Biochemist: A lone tryptophan, flanked by an arginine and a glutamate, marks this largely β-stranded site on a bacterial DUF2917 domain-containing protein. The target sequence is: MSIDAHPGKAPLAPPAPRAWGSLVADRQTSQVLRLVLADRSVSFPIGELKRWEHIAGGQESLIIQTSREIVTVEGQHLTEVRQALDDVRLCELRSPATKATARTGPVVRRITIEPA

The binder is a nanobody, starting as: QVQLQESGGGLVQPGGSLRLSCAASGFTFSSYNMSWVRQAPGEGREWVSYIRSSGSTTYYADSVKGRFTIARDNVKNTLYLLMDSLKSDDTAVYYCARSISTLATRRTLSLYDVWGQGTQVTVSS

Folding the sequences together gives this model.
Amino acid sequence: MSIDAHPGKAPLAPPAPRAWGSLVADRQTSQVLRLVLADRSVSFPIGELKRWEHIAGGQESLIIQTSREIVTVEGQHLTEVRQALDDVRLCELRSPATKATARTGPVVRRITIEPA
Amino acid sequence: QVQLQESGGGLVQPGGSLRLSCAASGFTFSSYNMSWVRQAPGEGREWVSYIRSSGSTTYYADSVKGRFTIARDNVKNTLYLLMDSLKSDDTAVYYCARSISTLATRRTLSLYDVWGQGTQVTVSS
């Protein structure tokens, strides 16, 4: 509840929003993964995510198998996205990504969904 | 050397049939999921059909479902595409391609790391 444990100190600035997605707060777990696509949003309850595979390299892919579909994420620097999935903290992933503003974080270029 | 080589293409009339073959060498063929992918003149590559390494599961693009059959012979290291009821829209260069993914993602062409040179199929009235 405390906004500031030490009166007289300014709170730390909140981190910049992530262009590629959103995480739930620390010590919480996500209940839904929402894919935000150009023309629609698709939500998967977390229990629908069965396994995922991260293929590293110059062009990276993160493939997520759900009960009925396979989601393929193409991009760069996807380790943070995979870690967020592992930690059950990823609640939103966006494609197409907004303009890239950082050179070192995840870049999501394309999300595709196909039947399993 | 890791290699895929397609054969069996040709000129056929609409309604005709062809069988394509893809000979694999230089790798353990039975360990890899495989696809056929085609490219029509002036168009991008289009995924056609996919088969798991064991041959247990197959998938087809809607445009070819019911007309094409993918099969593999893991003893002969050969992938096949049996094409029936051919249409002019099937005219394309057909490639076989090896998937690097262990999941059944089929349409993401960047996940295929070895490609053959292709074989031309022409369906002409």
């Amino acid at each position: 509840m405390s906004i500031d444990a030490h009166p007289g100190k300014a709170p730390l600035a909140p981190p910049a929003p992530r262009a590629w997605g959103s995480l739930v707060a620390d010590r919480q777990t996500s209940q839904v993964l929402r894919l935000v696509l150009a023309d629609r949003s698709v939500s998967f309850p977390i229990g629908e995510l069965k396994r995922w595979e991260h293929i590293a390299g110059g062009q990276e892919s993160l493939i997520i198998q759900t009960s009925r579909e396979i989601v393929t994420v193409e991009g760069q620097h996807l380790t943070e996205v995979r870690q967020a999935l592992d930690d059950v903290r990823l609640c939103e992933l966006r494609s197409p990504a907004t303009k890239a503003t950082a050179r070192t974080g995840p870049v999501v270029r394309r999300i595709t969904i196909e039947p399993a | 050397q890791v290699q895929l080589q397609e054969s069996g293409g040709g000129l056929v009339q609409p309604g005709g049939s062809l069988r394509l073959s893809c000979a694999a060498s230089g790798f353990t063929f039975s360990s890899y999921n495989m696809s056929w992918v085609r490219q029509a003149p002036g168009e991008g590559r289009e995924w056609v059909s996919y088969i798991r390494s064991s041959g247990s599961t197959t998938y087809y693009a809607d445009s070819v479902k019911g007309r094409f059959t993918i099969a593999r012979d893991n003893v002969k290291n050969t992938l096949y595409l049996l094409m029936d009821s051919l249409k002019s829209d099937d005219t394309a260069v057909y490639y076989c391609a090896r998937s690097i993914s262990t999941l059944a993602t089929r349409r993401t062409l960047s996940l295929y790391d070895v490609w053959g040179q292709g074989t031309q199929v022409t369906v002409s009235s």

Structural biologist: All structures and binding effects here are computed, not measured. Numbering runs sequentially along each chain, not by an antibody scheme. Substitutions are always in the binder, and lie in its CDR3 loop unless I say otherwise.

Biochemist: Would Leu103Asp with Arg107Lys leave binding unaffected?

Structural biologist: No, predicted binding drops sharply. Leu103 rests against the target's Arg51, Glu53, Ile63 and Gln65, while Arg107 makes a backbone hydrogen bond to target Glu114. The variant cannot be placed reliably. Aspartate near Glu53 may be repelled, but neither substitution is isolated.

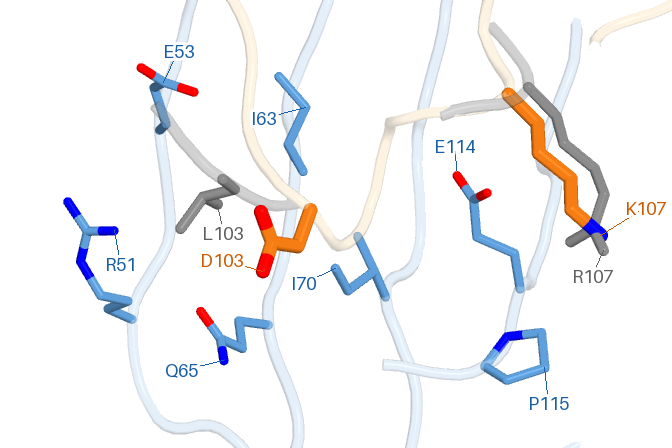
Leu103Asp and Arg107Lys are overlaid on the earlier pose near target Glu53 and Glu114, with old side chains gray, new ones orange and target residues blue. Here and below, any dashes link polar atoms that lie close in one sampled model; some don't hold up in repeat predictions, and the text doesn't count them.

Biochemist: What is the expected affinity change for Ser101Val?

Structural biologist: A large decrease. Ser101 hydrogen-bonds to target Glu53, and valine has no hydroxyl to offer a carboxylate. That loss is a plausible cause, although no dependable pose emerges to confirm it.

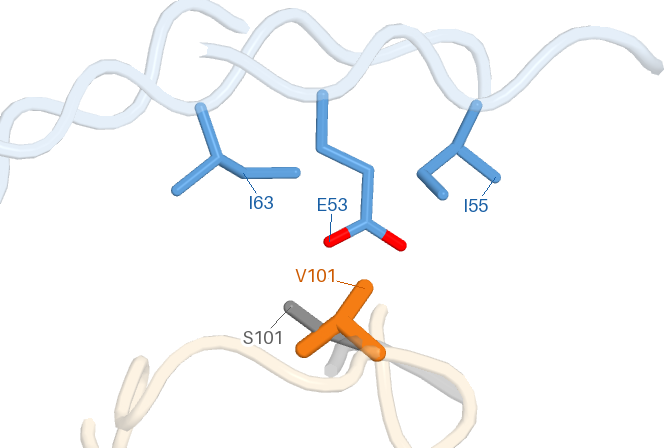
Ser101Val is shown beside target Glu53, Ile55 and Ile63.

Biochemist: For Ser101Asp with Ser110Gly, which way does binding move?

Structural biologist: Steeply downward, in the prediction. Ser101 and Ser110 hydrogen-bond to target Glu53 and Glu74 respectively. The new arrangement is uncertain, but aspartate would bring like charges together, and glycine removes the other hydroxyl.

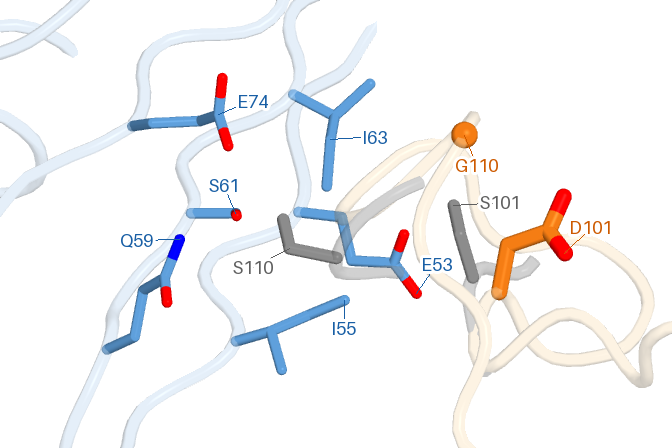
Ser101Asp and Ser110Gly are overlaid on the earlier pose near target Glu53 and Glu74.

Biochemist: After Asn33His, Ile100Pro and Tyr112Phe, does the binder attach better?

Structural biologist: No, it is predicted to attach less well. Ile100 leans on target Ile55, whereas Asn33, in CDR1, and Tyr112 have no consistent target partner. Proline might distort the loop, but with no trustworthy pose the cause stays open.

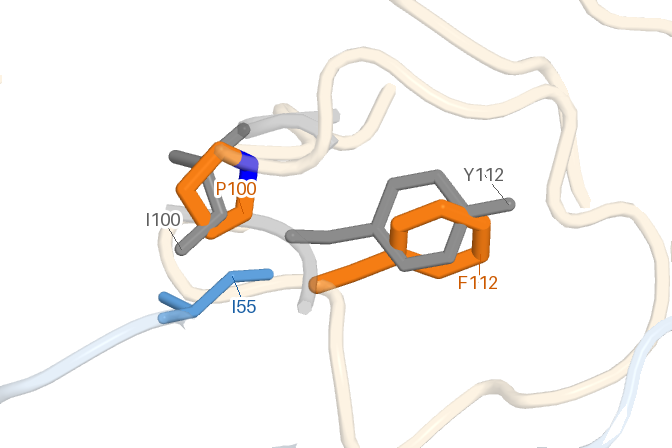
Ile100Pro and Tyr112Phe are shown with target Ile55.

Biochemist: Is binding indifferent to Ile100Asn, Ser101Trp and Thr102Arg?

Structural biologist: No, modelled binding falls greatly. Ser101 and Thr102 both hydrogen-bond to target Glu53, the threonine also through its backbone. Bulky replacements could disrupt that arrangement, and asparagine offers target Ile55 less nonpolar surface, though the new contacts cannot be assigned.

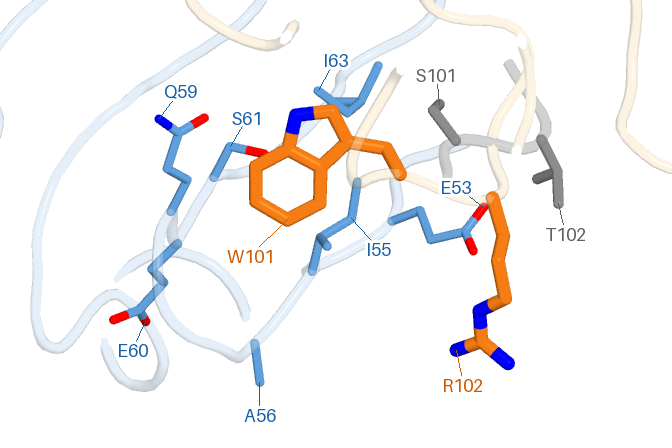
Ser101Trp and Thr102Arg appear near target Glu53, Ile55 and Ile63.

Biochemist: How should affinity change with Ser101His and Leu103Trp?

Structural biologist: A large decrease is expected, so the start remains the running best. Rings replace the serine bonded to target Glu53 and the leucine lying beside that glutamate. Crowding is my inference, since the variant has no reliable placement.

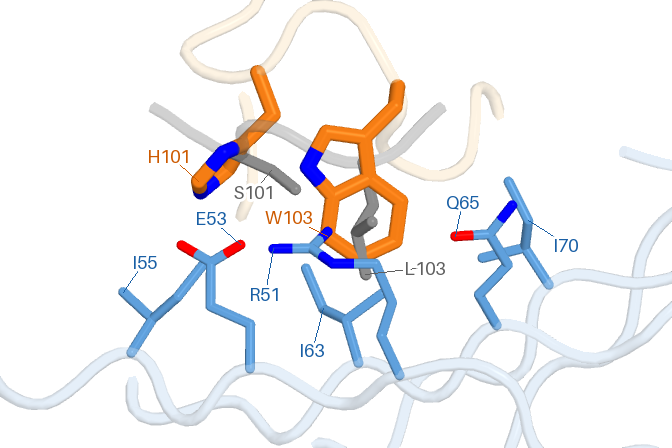
Ser101His and Leu103Trp appear among target Arg51, Glu53, Ile63 and Gln65.

Biochemist: In which direction does Ile100Arg take binding?

Structural biologist: Upward: predicted binding improves, making this design the running best. Arginine keeps isoleucine's contact with target Ile55 and adds a hydrogen bond to the backbone of target Gln59, which binder Ser110 now also touches. Its hydrocarbon stem apparently preserves the packing while its polar tip reaches the target's loop.

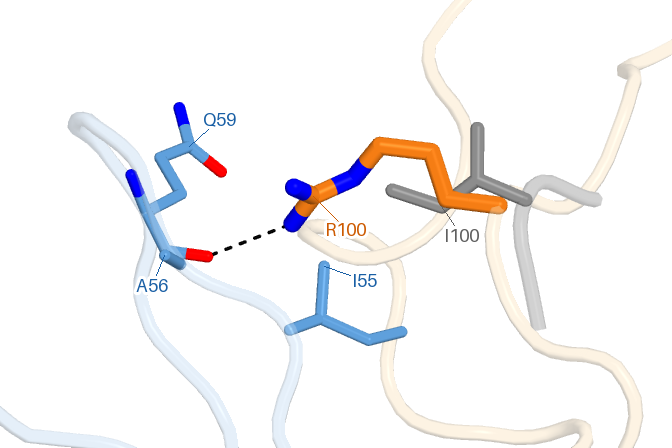
Ile100Arg is shown with target Ile55, Ala56 and Gln59.

Biochemist: Does adding Ala104Pro and Thr108Val make it attach better?

Structural biologist: Yes, computed binding improves, and both join Arg100 in the running best. Ala104 only grazes target Ile70, whereas proline settles against it. Valine keeps threonine's contacts with target Thr72 and Glu74 and adds Thr112, although binder Ser110 leaves target Gln59. Proline may stiffen the loop, and a methyl in place of a hydroxyl may pack better, but the credit cannot be divided.

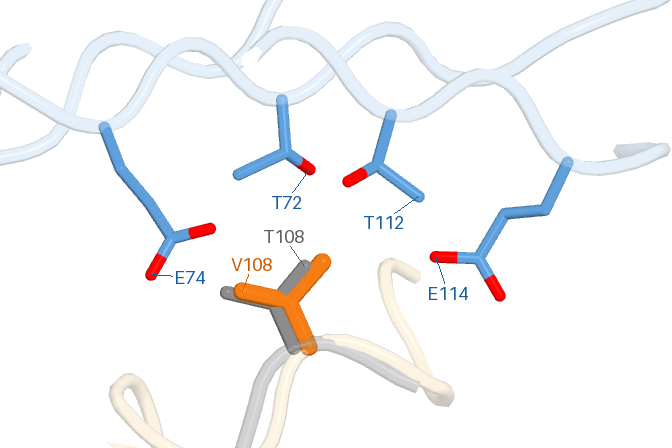
Thr108Val is shown with target Thr72, Glu74 and Thr112.

Biochemist: Would Arg100Gln, Leu103Phe and Val108Leu leave binding as it is?

Structural biologist: No, predicted binding is much weaker. Gln100 loses the bond to target Gln59, and Leu108 loses target Glu74. Phe103 reaches additional target residues, Trp52 and Glu53, yet binder Thr105 parts from target Ile63 and Thr72, and Tyr59, in the binder's CDR2, leaves target Ala116. The larger side chains may shift the binder.

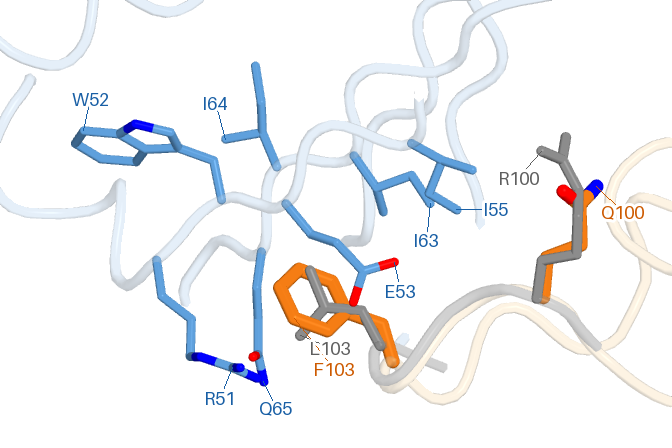
Leu103Phe and Arg100Gln appear near target Trp52, Glu53 and Ile55.

Biochemist: What affinity change is expected from Val108Asn alone?

Structural biologist: A large decrease. Asparagine trades valine's packing against target Thr72, Glu74 and Thr112 for a hydrogen bond to Thr112. Other contacts rearrange, with binder Thr105 losing its bonds to target Thr72 and Glu114. Valine's compact, nonpolar shape seems to suit this patch despite the polar neighbours.

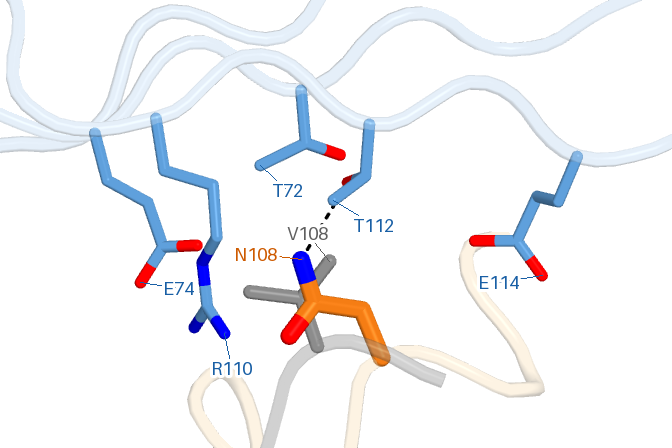
Val108Asn is shown beside target Thr72, Glu74 and Thr112.

Biochemist: Which way does binding go with Tyr59Trp, Thr105Ala and Arg106Lys?

Structural biologist: Upward, by prediction, and all three enter the running best. In CDR2, Trp59 retains tyrosine's contact with target Ala116 and adds a hydrogen bond to its backbone. Lys106 preserves arginine's interactions, including the salt bridge to target Glu114 and the bond to the backbone of target Pro115. Ala105 gives up threonine's bonds to target Thr72 and Glu114, so these appear dispensable here. The tryptophan's bond may help, but it is not isolated.

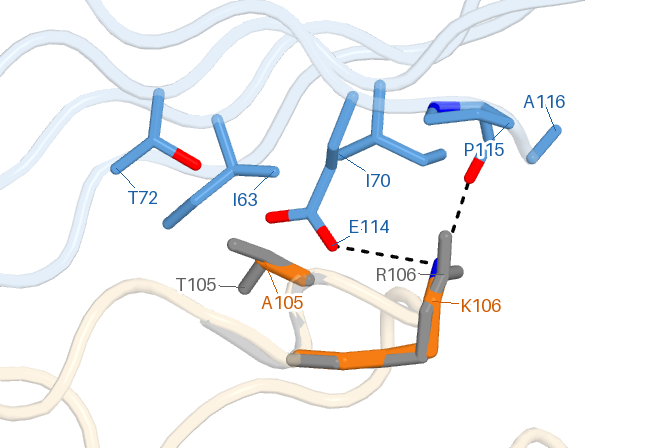
Arg106Lys and Thr105Ala appear near target Thr72, Glu114 and Pro115.

Biochemist: With Arg100Pro, Ala105Thr and Lys106Pro, is attachment any better?

Structural biologist: No, it is predicted to be far poorer. Pro100 keeps target Ile55 but loses Gln59, and Thr105 only skims the surface, like alanine. Pro106, lacking both a charge and a backbone NH, loses the bonds to target Glu114 and Pro115. Binder Trp59 also leaves target Ala116. A new salt bridge from binder Arg107 to Glu114 apparently cannot compensate.

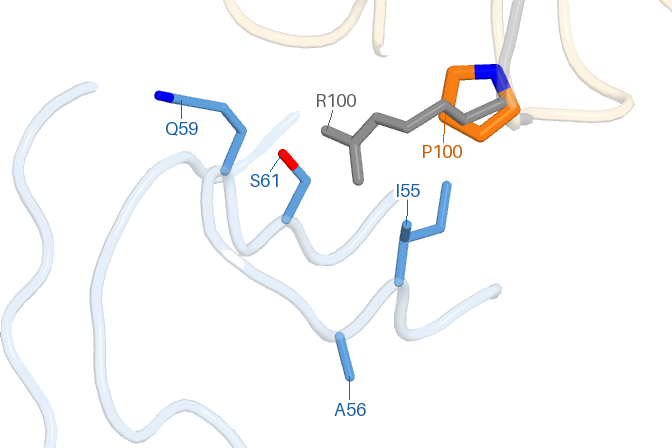
Arg100Pro is shown with target Ile55, Ala56 and Gln59.

Biochemist: Is it true that Leu103Ile, Ala105Val and Lys106Pro would leave binding unchanged?

Structural biologist: No, computed binding drops heavily. Ile103 and Val105 both gain packing against target Ile70, but Pro106 hardly meets target Glu114. Binder Trp59 loses target Ala116, and binder Arg100 switches its bond from target Gln59 to Ala56. Proline is a suspect again, though never tested alone at this position.

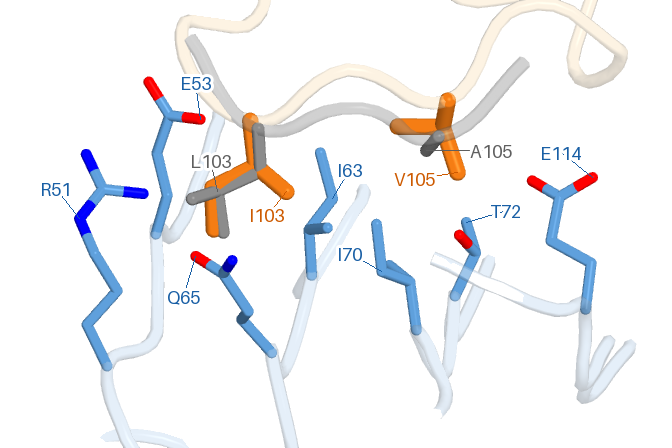
Leu103Ile and Ala105Val appear among target Ile63, Gln65 and Ile70.

Biochemist: What should happen to affinity with Trp59Leu, Val108Leu and Leu111Tyr?

Structural biologist: A large decrease is predicted. Leu59, in CDR2, loses tryptophan's hold on target Ala116, and Leu108 loses target Glu74. Tyr111 keeps leucine's contact with target Ile63 and adds hydrogen bonds to Thr72 and Glu114, so extra bonds need not mean a better overall fit.

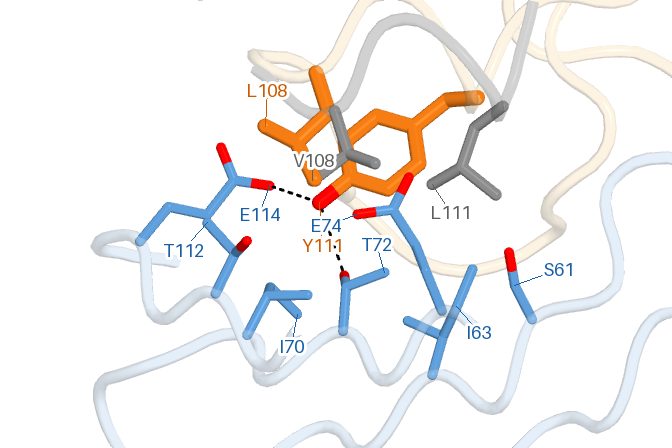
Leu111Tyr and Val108Leu appear near target Ile63, Thr72, Glu74 and Glu114.

Biochemist: For Ser101Arg, Lys106Arg and Arg107Ala, what is the direction of any change?

Structural biologist: Downward: modelled binding deteriorates greatly. Arg101 merely brushes target Glu53, and binder Thr102 loses its bonds there too. Arg106 and Ala107 keep their backbone bonds to target Glu114, but the salt bridge and packing disappear. An opposite charge near a glutamate seems insufficient without suitable geometry.

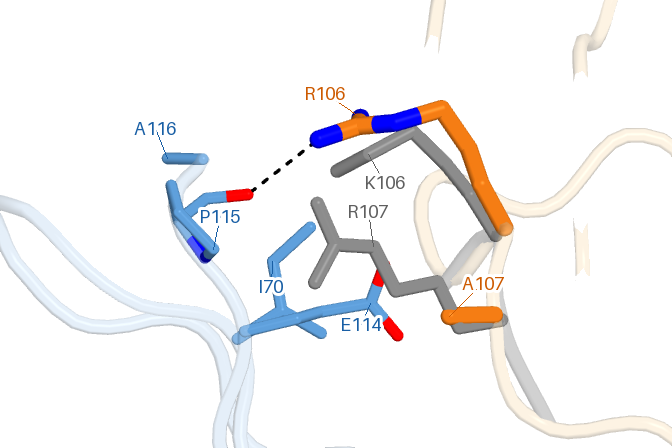
Lys106Arg and Arg107Ala are shown with target Glu114 and Pro115.

Biochemist: Does the binder hold on better after Arg100Val and Leu103Met?

Structural biologist: No, it is expected to hold less well. Val100 still meets target Ile55 but loses Gln59, having neither arginine's reach nor its polar tip. Met103 exchanges contact with target Glu53 for Trp52. Either substitution could be responsible.

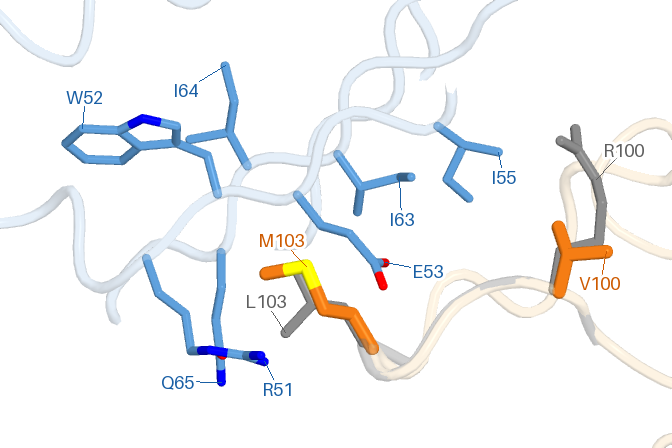
Leu103Met and Arg100Val appear near target Trp52, Glu53 and Ile55.

Biochemist: Would binding stay the same with Trp59Tyr, Ala105Val and Val108Ile?

Structural biologist: No, predicted binding drops. Tyr59, in CDR2, touches target Ala116 without the backbone bond. Val105 gains packing against target Ile63 and Ile70, and Ile108 keeps valine's partners. The missing bond or the added bulk may matter, but the contacts do not settle which.

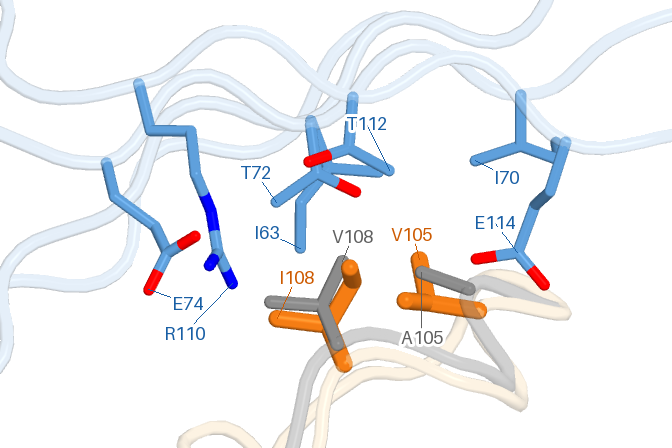
Val108Ile and Ala105Val appear among target Ile63, Ile70, Thr72 and Thr112.

Biochemist: What is the expected effect of Ser101Leu on affinity?

Structural biologist: A large decrease. Leucine abandons serine's bond to target Glu53 and lies against Ile55 and Ile63. Binder Arg100 loses both its packing on Ile55 and its bond to target Gln59, suggesting that leucine also displaces its neighbour.

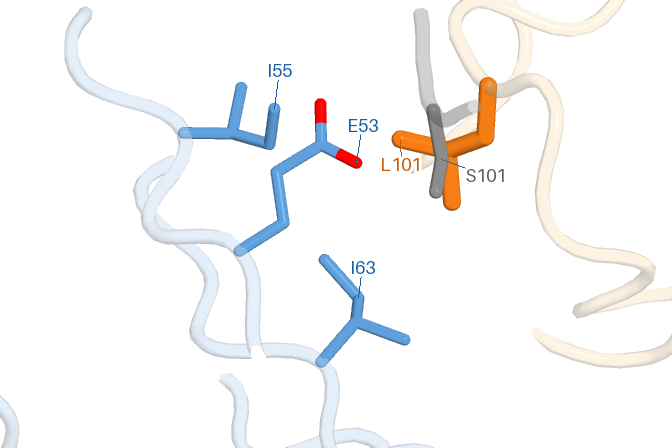
Ser101Leu is shown beside target Glu53, Ile55 and Ile63.

Biochemist: Which design ranks best overall?

Structural biologist: The one carrying Tyr59Trp, Ile100Arg, Ala104Pro, Thr105Ala, Arg106Lys and Thr108Val. Its predicted binding is far better than the start's, and its interface is modelled with confidence. Its sequence is: QVQLQESGGGLVQPGGSLRLSCAASGFTFSSYNMSWVRQAPGEGREWVSYIRSSGSTTWYADSVKGRFTIARDNVKNTLYLLMDSLKSDDTAVYYCARSRSTLPAKRVLSLYDVWGQGTQVTVSS

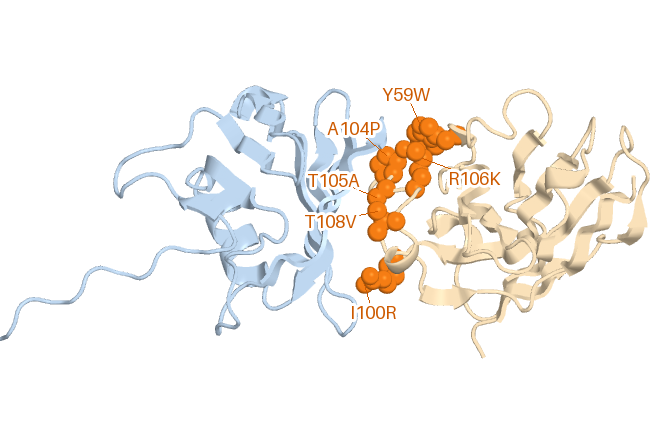
The whole final complex shows the target in pale blue and the binder in pale orange, with side chains that differ from the start as orange spheres.

Biochemist: So what does this target want from a binder?

Structural biologist: The predictions favor a CDR3 that pairs with the target's glutamates: Ser101 and Thr102 offer hydroxyls to Glu53, Ser110 does so to Glu74, and Glu114 receives Lys106's charge and backbone bonds from Lys106 and Arg107. Between these, they favor modest nonpolar side chains, with Leu103 and Leu111 on target Ile63, Pro104 on Ile70, and Val108 across Thr72 and Thr112. At the edges, they favor a long hydrogen-bond donor, Arg100, spanning target Ile55 and Gln59, and an aromatic donor, Trp59, at target Ala116.

Single substitutions support Arg100, Ser101 and Val108 most directly, while the other preferences rest on combined changes or modelled contacts. The predictions argue against replacing Ser101 or putting asparagine at 108 and, less certainly, against an acid or aromatic ring at 103, proline at 100 or 106, and anything bulkier than valine at 108.